# Design review: an antibody Fv against Rhodobacterales DnaK

A loop tyrosine, followed directly by an aspartate and a cysteine, was the landmark of this site on a Rhodobacterales protein annotated as the molecular chaperone DnaK. All structures and binding changes described here were computed, and none was measured.

Target sequence: METKFAKYKKLIELQLENLTAEDALGQNAQKIVNLDQQSIGRLSRMDALQSQAMAHAQQRRRDTQKKLLKAALERLKDKEFGYCYDCGDQIDEARLLANPIVLKCMSCLI

Starting Fv: VH: QVQLVQSGAEVKKPGASVKVSCKASGYTFIRYKINWVRQAPGQGLEWIGWIHLNKDLPKYNEKFKGRVTMTRDTSISTAYMELSRLRSDDTAVYYCATDDDTPEPRIDYWGQGTLVTVSS VL: DIQMTQSPSSLSASVGDRVTITCKASQNVYPYLAWFQQKPGKAPKALIYSADDLYSGVPSRFSGSGSGTDFTLTISSLQPEDFATYYCQQYNSTSQTFGQGTKLEIK

A model of the two together, with the target as the first chain:
Amino acid sequence: METKFAKYKKLIELQLENLTAEDALGQNAQKIVNLDQQSIGRLSRMDALQSQAMAHAQQRRRDTQKKLLKAALERLKDKEFGYCYDCGDQIDEARLLANPIVLKCMSCLI
Amino acid sequence: QVQLVQSGAEVKKPGASVKVSCKASGYTFIRYKINWVRQAPGQGLEWIGWIHLNKDLPKYNEKFKGRVTMTRDTSISTAYMELSRLRSDDTAVYYCATDDDTPEPRIDYWGQGTLVTVSS
Amino acid sequence: DIQMTQSPSSLSASVGDRVTITCKASQNVYPYLAWFQQKPGKAPKALIYSADDLYSGVPSRFSGSGSGTDFTLTISSLQPEDFATYYCQQYNSTSQTFGQGTKLEIK
């Protein structure tokens, strides 16, 4: 029966694919910033360094998100997905659809 | 920034009980869960259990079930761990520790520890 | 409960050495594995979460790696302040467990 397992698997895989696509875009931005530093003055160099730092920070965020999505996929395969870490209750489907990496229900978060 | 401040050292006789407190304070954060971990002299870390500050939801390590009670007083952001029927091998430093408020349930902040000595 | 076994139980090393400490779980805990450092008389200090993410303020000579059941803490060039006991801890399950510890001593 293709039900919640298939729905969440597709959701998680799509988010992983989107993050992989964003990696390619982020690497191009980092490459462009590096080229600017070779030809530009002191003030433009500071702007380029700031842009590079932001791109590196966004890459770290994407890497962490990918790790957590892969962990959610493993919980799905192990039939542990969607249960609150603290109380064991099922997490609302609306929360899981919005963010499949969540580990706690709302009552344990407040 | 979260700070966990524990009650002072205790000396107890076998058969008695001890109650250790852990007060959470910080800017605007109230931790959702306080873990209790102990360490006997020269030994490793042993998880005892945890309790939410905002709800009465304790979880205990099975080794201690029946001897440990975890409670809290939300009005003063304080968690308590009481261990009964003390024996000499309960001599340890008792730590409270909490996760941060990220979606990942990880231990980040530790109290200073409370030495409990059980001796006849 | 998920059992955590560290290797070695102790080791001696010199300042500047590269050190590796391993941690094996009785079942898959990836990525919910943490590493802690503890010096005598002090509370543990968190080093690494999610297997390979460093806490803020932790020196870059510390790194974590591993997946599934096998994990490694690496210190690339030991400093005098790194002589301590190190613990791994799984938080994949609510019944959290620590490894037995690895004592790192000066040679």

H: and L: mark heavy- and light-chain residues, and target residues have no prefix. Numbering is sequential along each chain rather than by an antibody scheme. Each variant made one replacement in the running best and was compared with it.

## 1. H:H52->P

In CDR-H2, H:H52 hydrogen-bonded to D86 and lay against D86 and C108. With proline there, the variant ranked lower. It could not be placed reliably on the target, perhaps because proline has no hydrogen-bond donor to offer the aspartate.

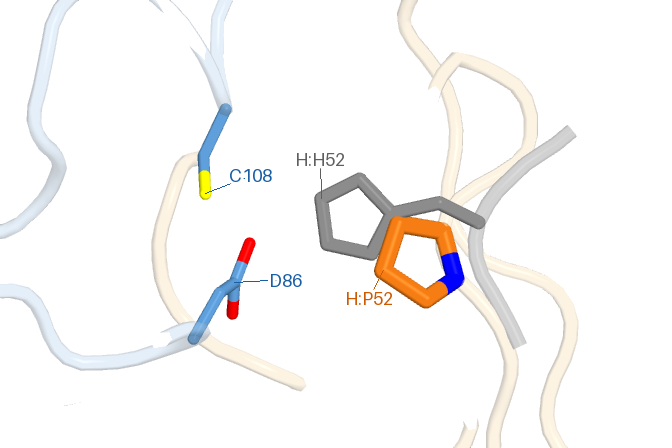
H:H52->P overlaid on the earlier pose near D86 and C108, with the old side chain gray, the new one orange and target residues blue. In every panel, a dashed line is a polar contact in that particular model; the description keeps to bonds found in a majority of the models.

## 2. H:K55->Y

H:K55, also in CDR-H2, hydrogen-bonded to S107 and rested on C108. Tyrosine brought a large predicted loss. The binding pose became uncertain, and a rigid ring may have been unable to follow the flexible lysine's path to S107.

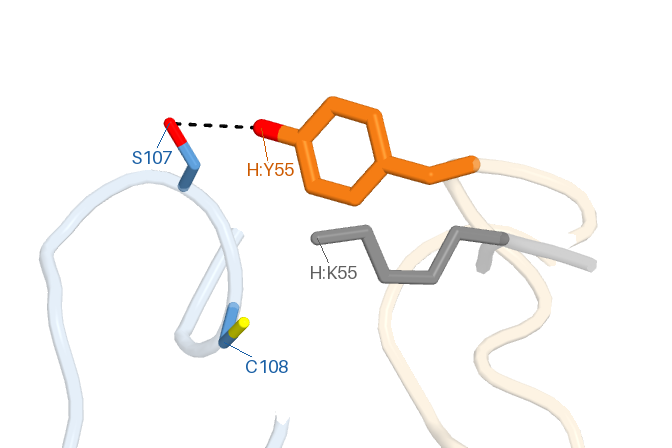
H:K55->Y beside S107 and C108.

## 3. L:D53->N

L:D53 in CDR-L2 formed a salt bridge with the helix residue K67. The calculation disfavored asparagine and gave no dependable pose. Since asparagine keeps roughly the same shape, the missing negative charge was the likely cause.

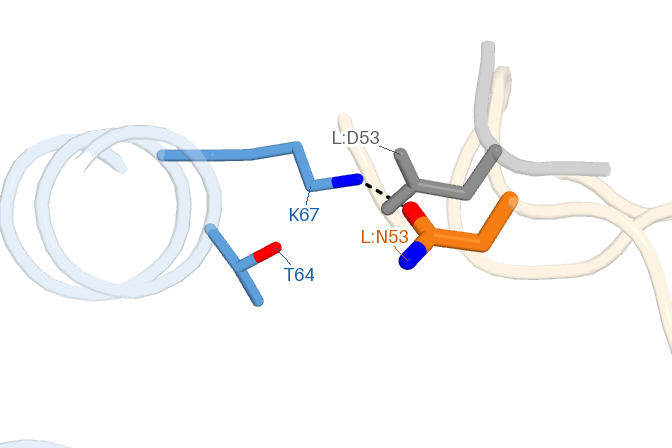
L:D53->N near T64 and K67.

## 4. H:L57->F

H:L57 in CDR-H2 leaned against C87. Phenylalanine came out behind in the prediction. Its contacts could not be established, though the larger, flatter side chain may have crowded the cysteine's loop.

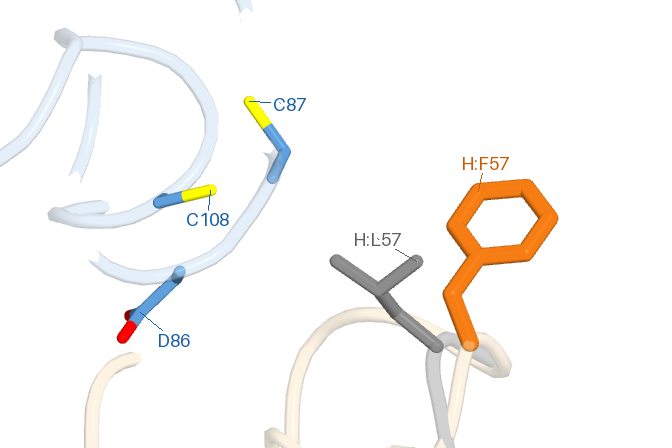
H:L57->F superimposed on the earlier pose, with D86, C87 and C108.

## 5. L:Y32->P

The ring of L:Y32 in CDR-L1 lay against A71 and L103, and the residue hydrogen-bonded to R75. With proline, predicted affinity decreased sharply. No trustworthy complex emerged, plausibly because a short side chain could supply neither the broad packing surface nor the polar tip.

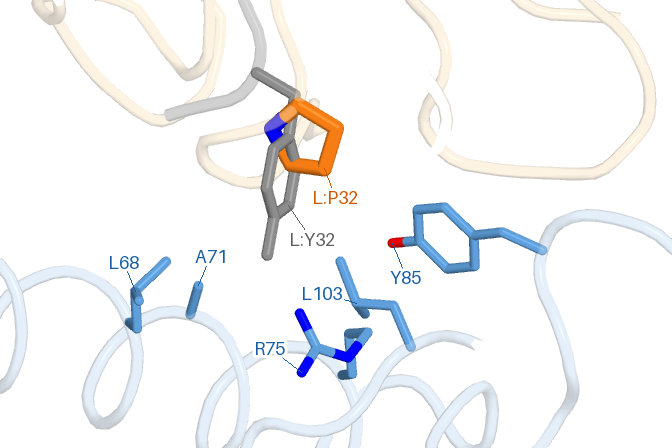
L:Y32->P among L68, A71, R75, Y85 and L103.

## 6. H:P103->I

H:P103 in CDR-H3 only grazed L103. The isoleucine variant ranked higher and became the running best. The new side chain settled against I101, while H:T102 picked up a contact with L109 that H:Y32 lost. A branched hydrocarbon probably reached nonpolar surface that proline had left unused, and freeing the backbone may also have helped.

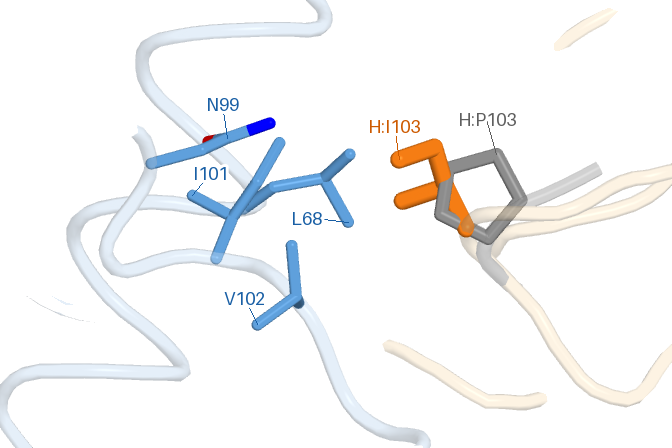
H:P103->I with L68, N99, I101 and V102.

## 7. H:P105->M

Farther along CDR-H3, H:P105 nestled against Y85 and L103. Methionine was strongly disfavored by the calculation, and the pose was left unresolved. Although also nonpolar, its long, flexible chain presumably could not reproduce proline's compact fit or its hold on the loop's shape.

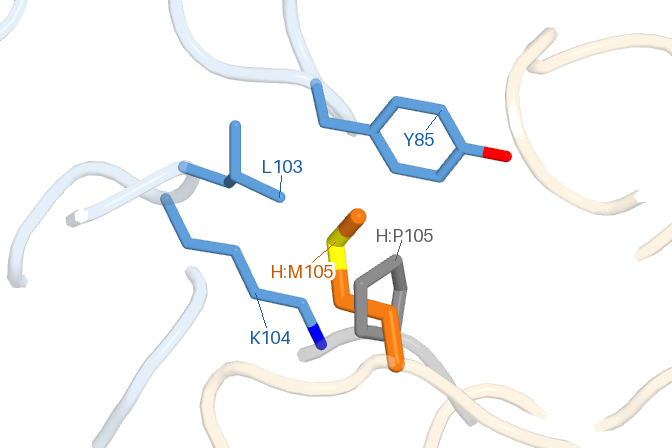
H:P105->M near Y85, L103 and K104.

## 8. L:Y49->R

The framework residue L:Y49 had no consistent contact with the target. Arginine produced a predicted loss. It made no lasting contact either, but the salt bridge between H:D99 and K104 disappeared. The effect looked indirect, perhaps a disturbance of CDR-H3, which commonly sits against this framework position.

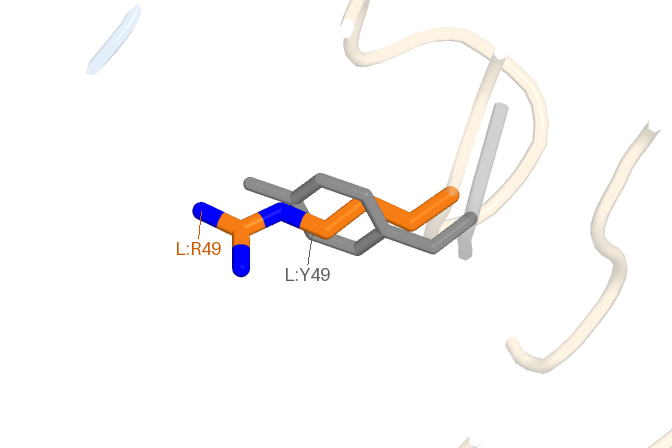
L:Y49->R, with no target residue close enough to be drawn.

## 9. L:L54->I

L:L54 in CDR-L2 did not regularly touch the target. Isoleucine left the prediction essentially unchanged and was not kept. It too stayed clear of the interface, so exchanging these isomers probably altered little.

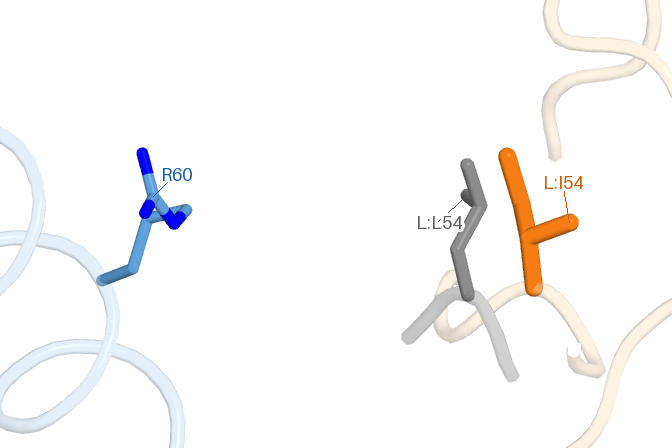
L:L54->I with R60.

## 10. H:H52->F

This variant put phenylalanine in place of the histidine that hydrogen-bonded to D86 and packed against D86 and C108. It fell far behind in the prediction and had no credible pose. Both proline and phenylalanine lack histidine's polar ring nitrogens, suggesting that D86 needed a hydrogen-bond partner and that a ring alone was insufficient.

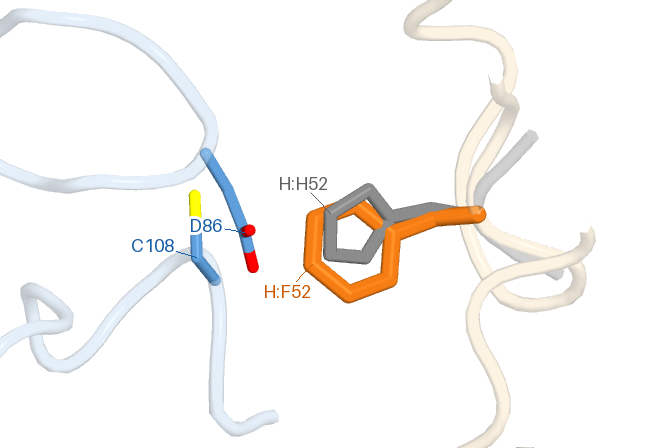
H:H52->F beside D86 and C108.

## 11. L:Y32->G

Glycine removed the side chain with which L:Y32 reached A71, L103 and R75. The variant ranked far lower, and its placement was unreliable. Rigid proline and flexible glycine had fared alike, pointing to loss of the tyrosine side chain as the shared cause. Neither separated the value of the ring from that of the hydroxyl.

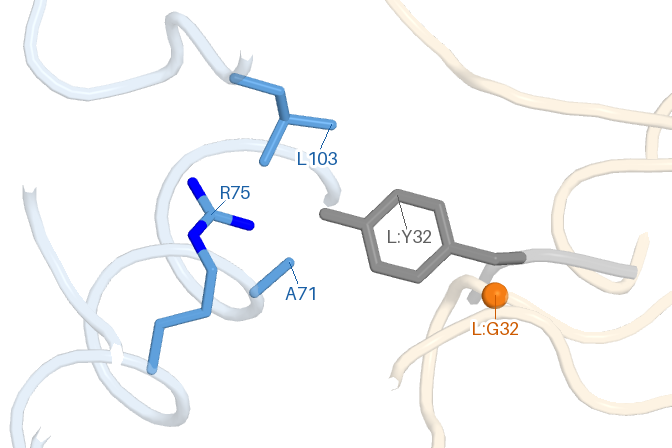
L:Y32->G with A71, R75 and L103.

## 12. L:T94->N

In CDR-L3, L:T94 rested against Y85. Asparagine gave a predicted gain and joined H:P103->I in the running best. It kept the packing and added a hydrogen bond to the Y85 backbone, probably through the longer reach of its amide. L:Q96 also gained a hydrogen bond to Y85, while H:L57 met D86 and H:E104 met L68.

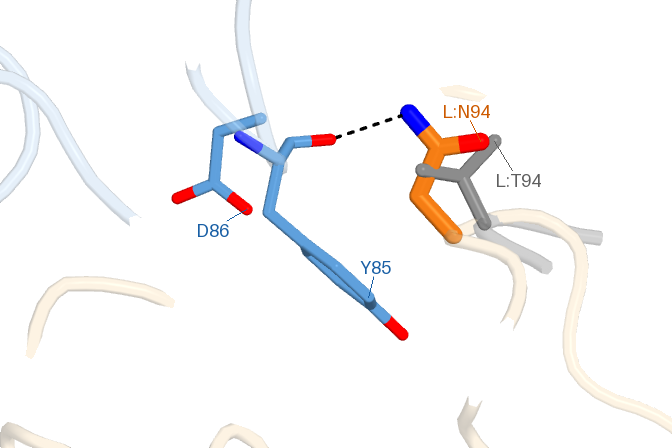
L:T94->N next to Y85 and D86.

## 13. L:Y30->R

L:Y30 in CDR-L1 lay against K67. Predicted affinity increased with arginine, and the replacement was carried forward. It packed along E74 and R75 and formed salt bridges with E74, D78 and E80, an acidic cluster that likely suited a long, positively charged side chain.

CDR-H3 also gained hydrogen bonds through its backbone: H:D101 to K104, H:T102 to R95 and H:I103 to the L103 backbone. The recent H:L57–D86 and H:E104–L68 contacts lapsed, so the change extended beyond the arginine's neighbors.

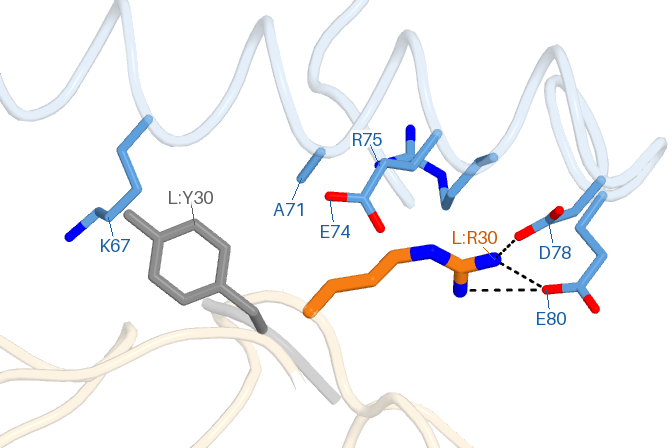
L:Y30->R with K67, A71, E74, R75, D78 and E80.

## 14. H:P105->A

Alanine replaced the CDR-H3 proline that sat against Y85 and L103. This variant came out behind in the prediction. Alanine lost that packing and merely brushed K104. The H:D101–K104 and H:T102–R95 hydrogen bonds and an H:Y32–L109 contact also went, although L:S50 gained packing against K67 and L:N92 a backbone hydrogen bond to Y85. With both a longer and a smaller side chain disfavored, proline's particular shape and rigidity seemed to matter.

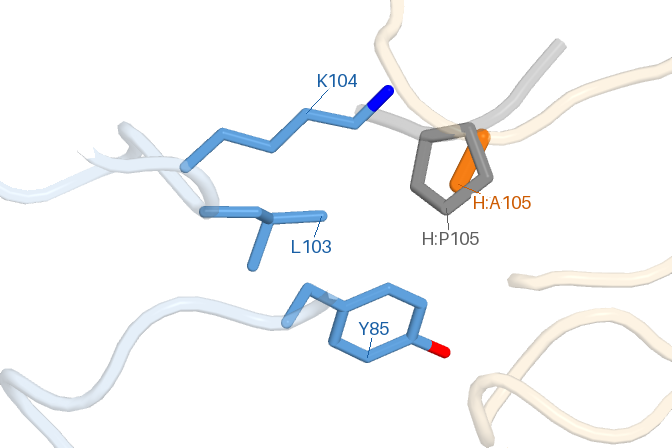
H:P105->A near Y85, L103 and K104.

## 15. H:D99->E

H:D99 in CDR-H3 formed a salt bridge with K104. Glutamate ranked about level, and the running best kept aspartate. The salt bridge survived, suggesting that either acid could serve. H:L57 regained D86, while the H:Y32–L109, H:D101–K104 and H:T102–R95 contacts dropped out. Those same losses had accompanied H:P105->A, so they were unlikely to explain that result alone.

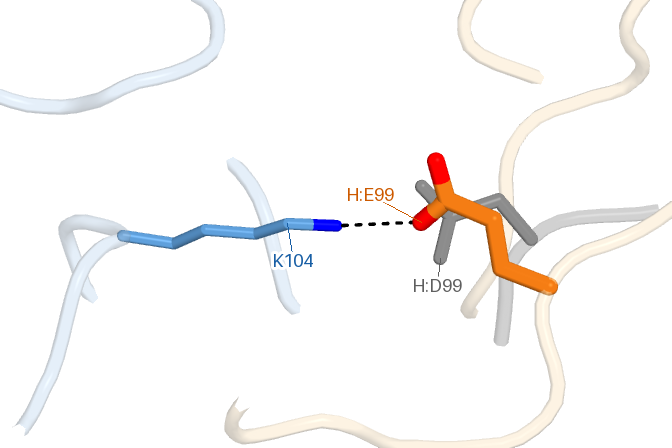
H:D99->E with K104.

## 16. L:P31->V

L:P31 in CDR-L1 touched K67 and A71. Valine made no appreciable difference to the prediction and was not adopted. It held on to K67 but lost A71, which suggested that the alanine contact contributed little here.

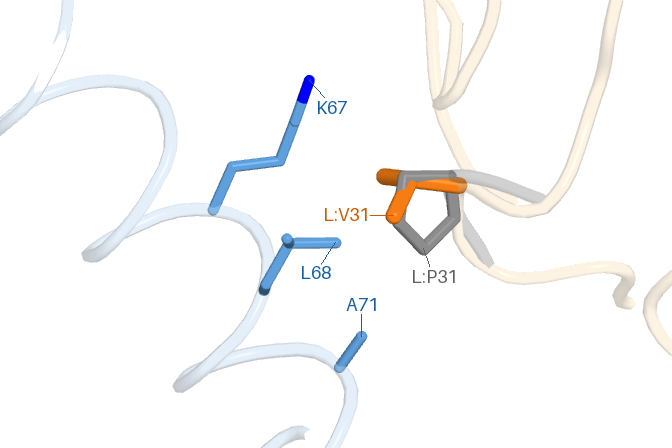
L:P31->V beside K67, L68 and A71.

## The resulting design

The best design overall was variant 13, combining H:P103->I, L:T94->N and L:Y30->R. It ranked far higher than the start, and its interface was predicted with confidence.

Final Fv: VH: QVQLVQSGAEVKKPGASVKVSCKASGYTFIRYKINWVRQAPGQGLEWIGWIHLNKDLPKYNEKFKGRVTMTRDTSISTAYMELSRLRSDDTAVYYCATDDDTIEPRIDYWGQGTLVTVSS VL: DIQMTQSPSSLSASVGDRVTITCKASQNVRPYLAWFQQKPGKAPKALIYSADDLYSGVPSRFSGSGSGTDFTLTISSLQPEDFATYYCQQYNSNSQTFGQGTKLEIK

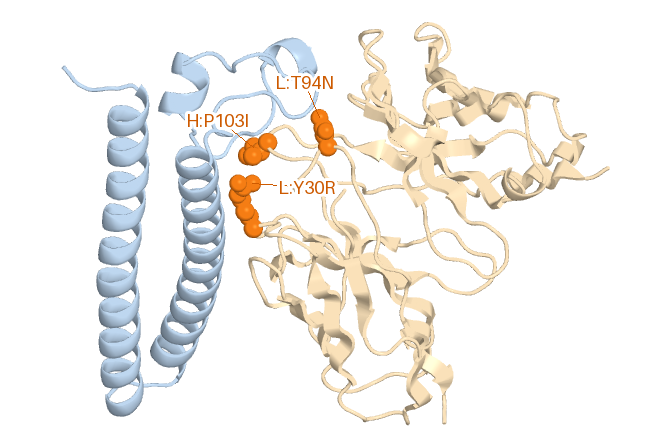
The whole final complex, with the target pale blue, the binder pale orange and side chains that differ from the start as orange spheres.

## What the predictions favored

On the helical side of the site, the predictions favored matched charges: arginine at L:30 for E74, D78 and E80, and an acid at L:53 for K67. Tyrosine at L:32 tied this helix to the loop residue L103.

Around Y85, they favored compact proline at H:105 and an amide at L:94 that could reach the target backbone. The nonpolar I101 and V102 suited isoleucine at H:103, and K104 accepted either acid at H:99. Along D86, C87, S107 and C108, the preferred side chains were a hydrogen-bonding histidine at H:52, a flexible lysine at H:55 and leucine at H:57.

The calculation argued against new aromatic residues at those CDR-H2 positions, proline at H:52, neutralizing L:D53, shortening L:Y32 and exchanging H:P105 for methionine or alanine. It also disfavored arginine at L:49, despite that position's lack of steady target contact. Modest nonpolar replacements at L:31 and L:54 were tolerated but offered no predicted gain.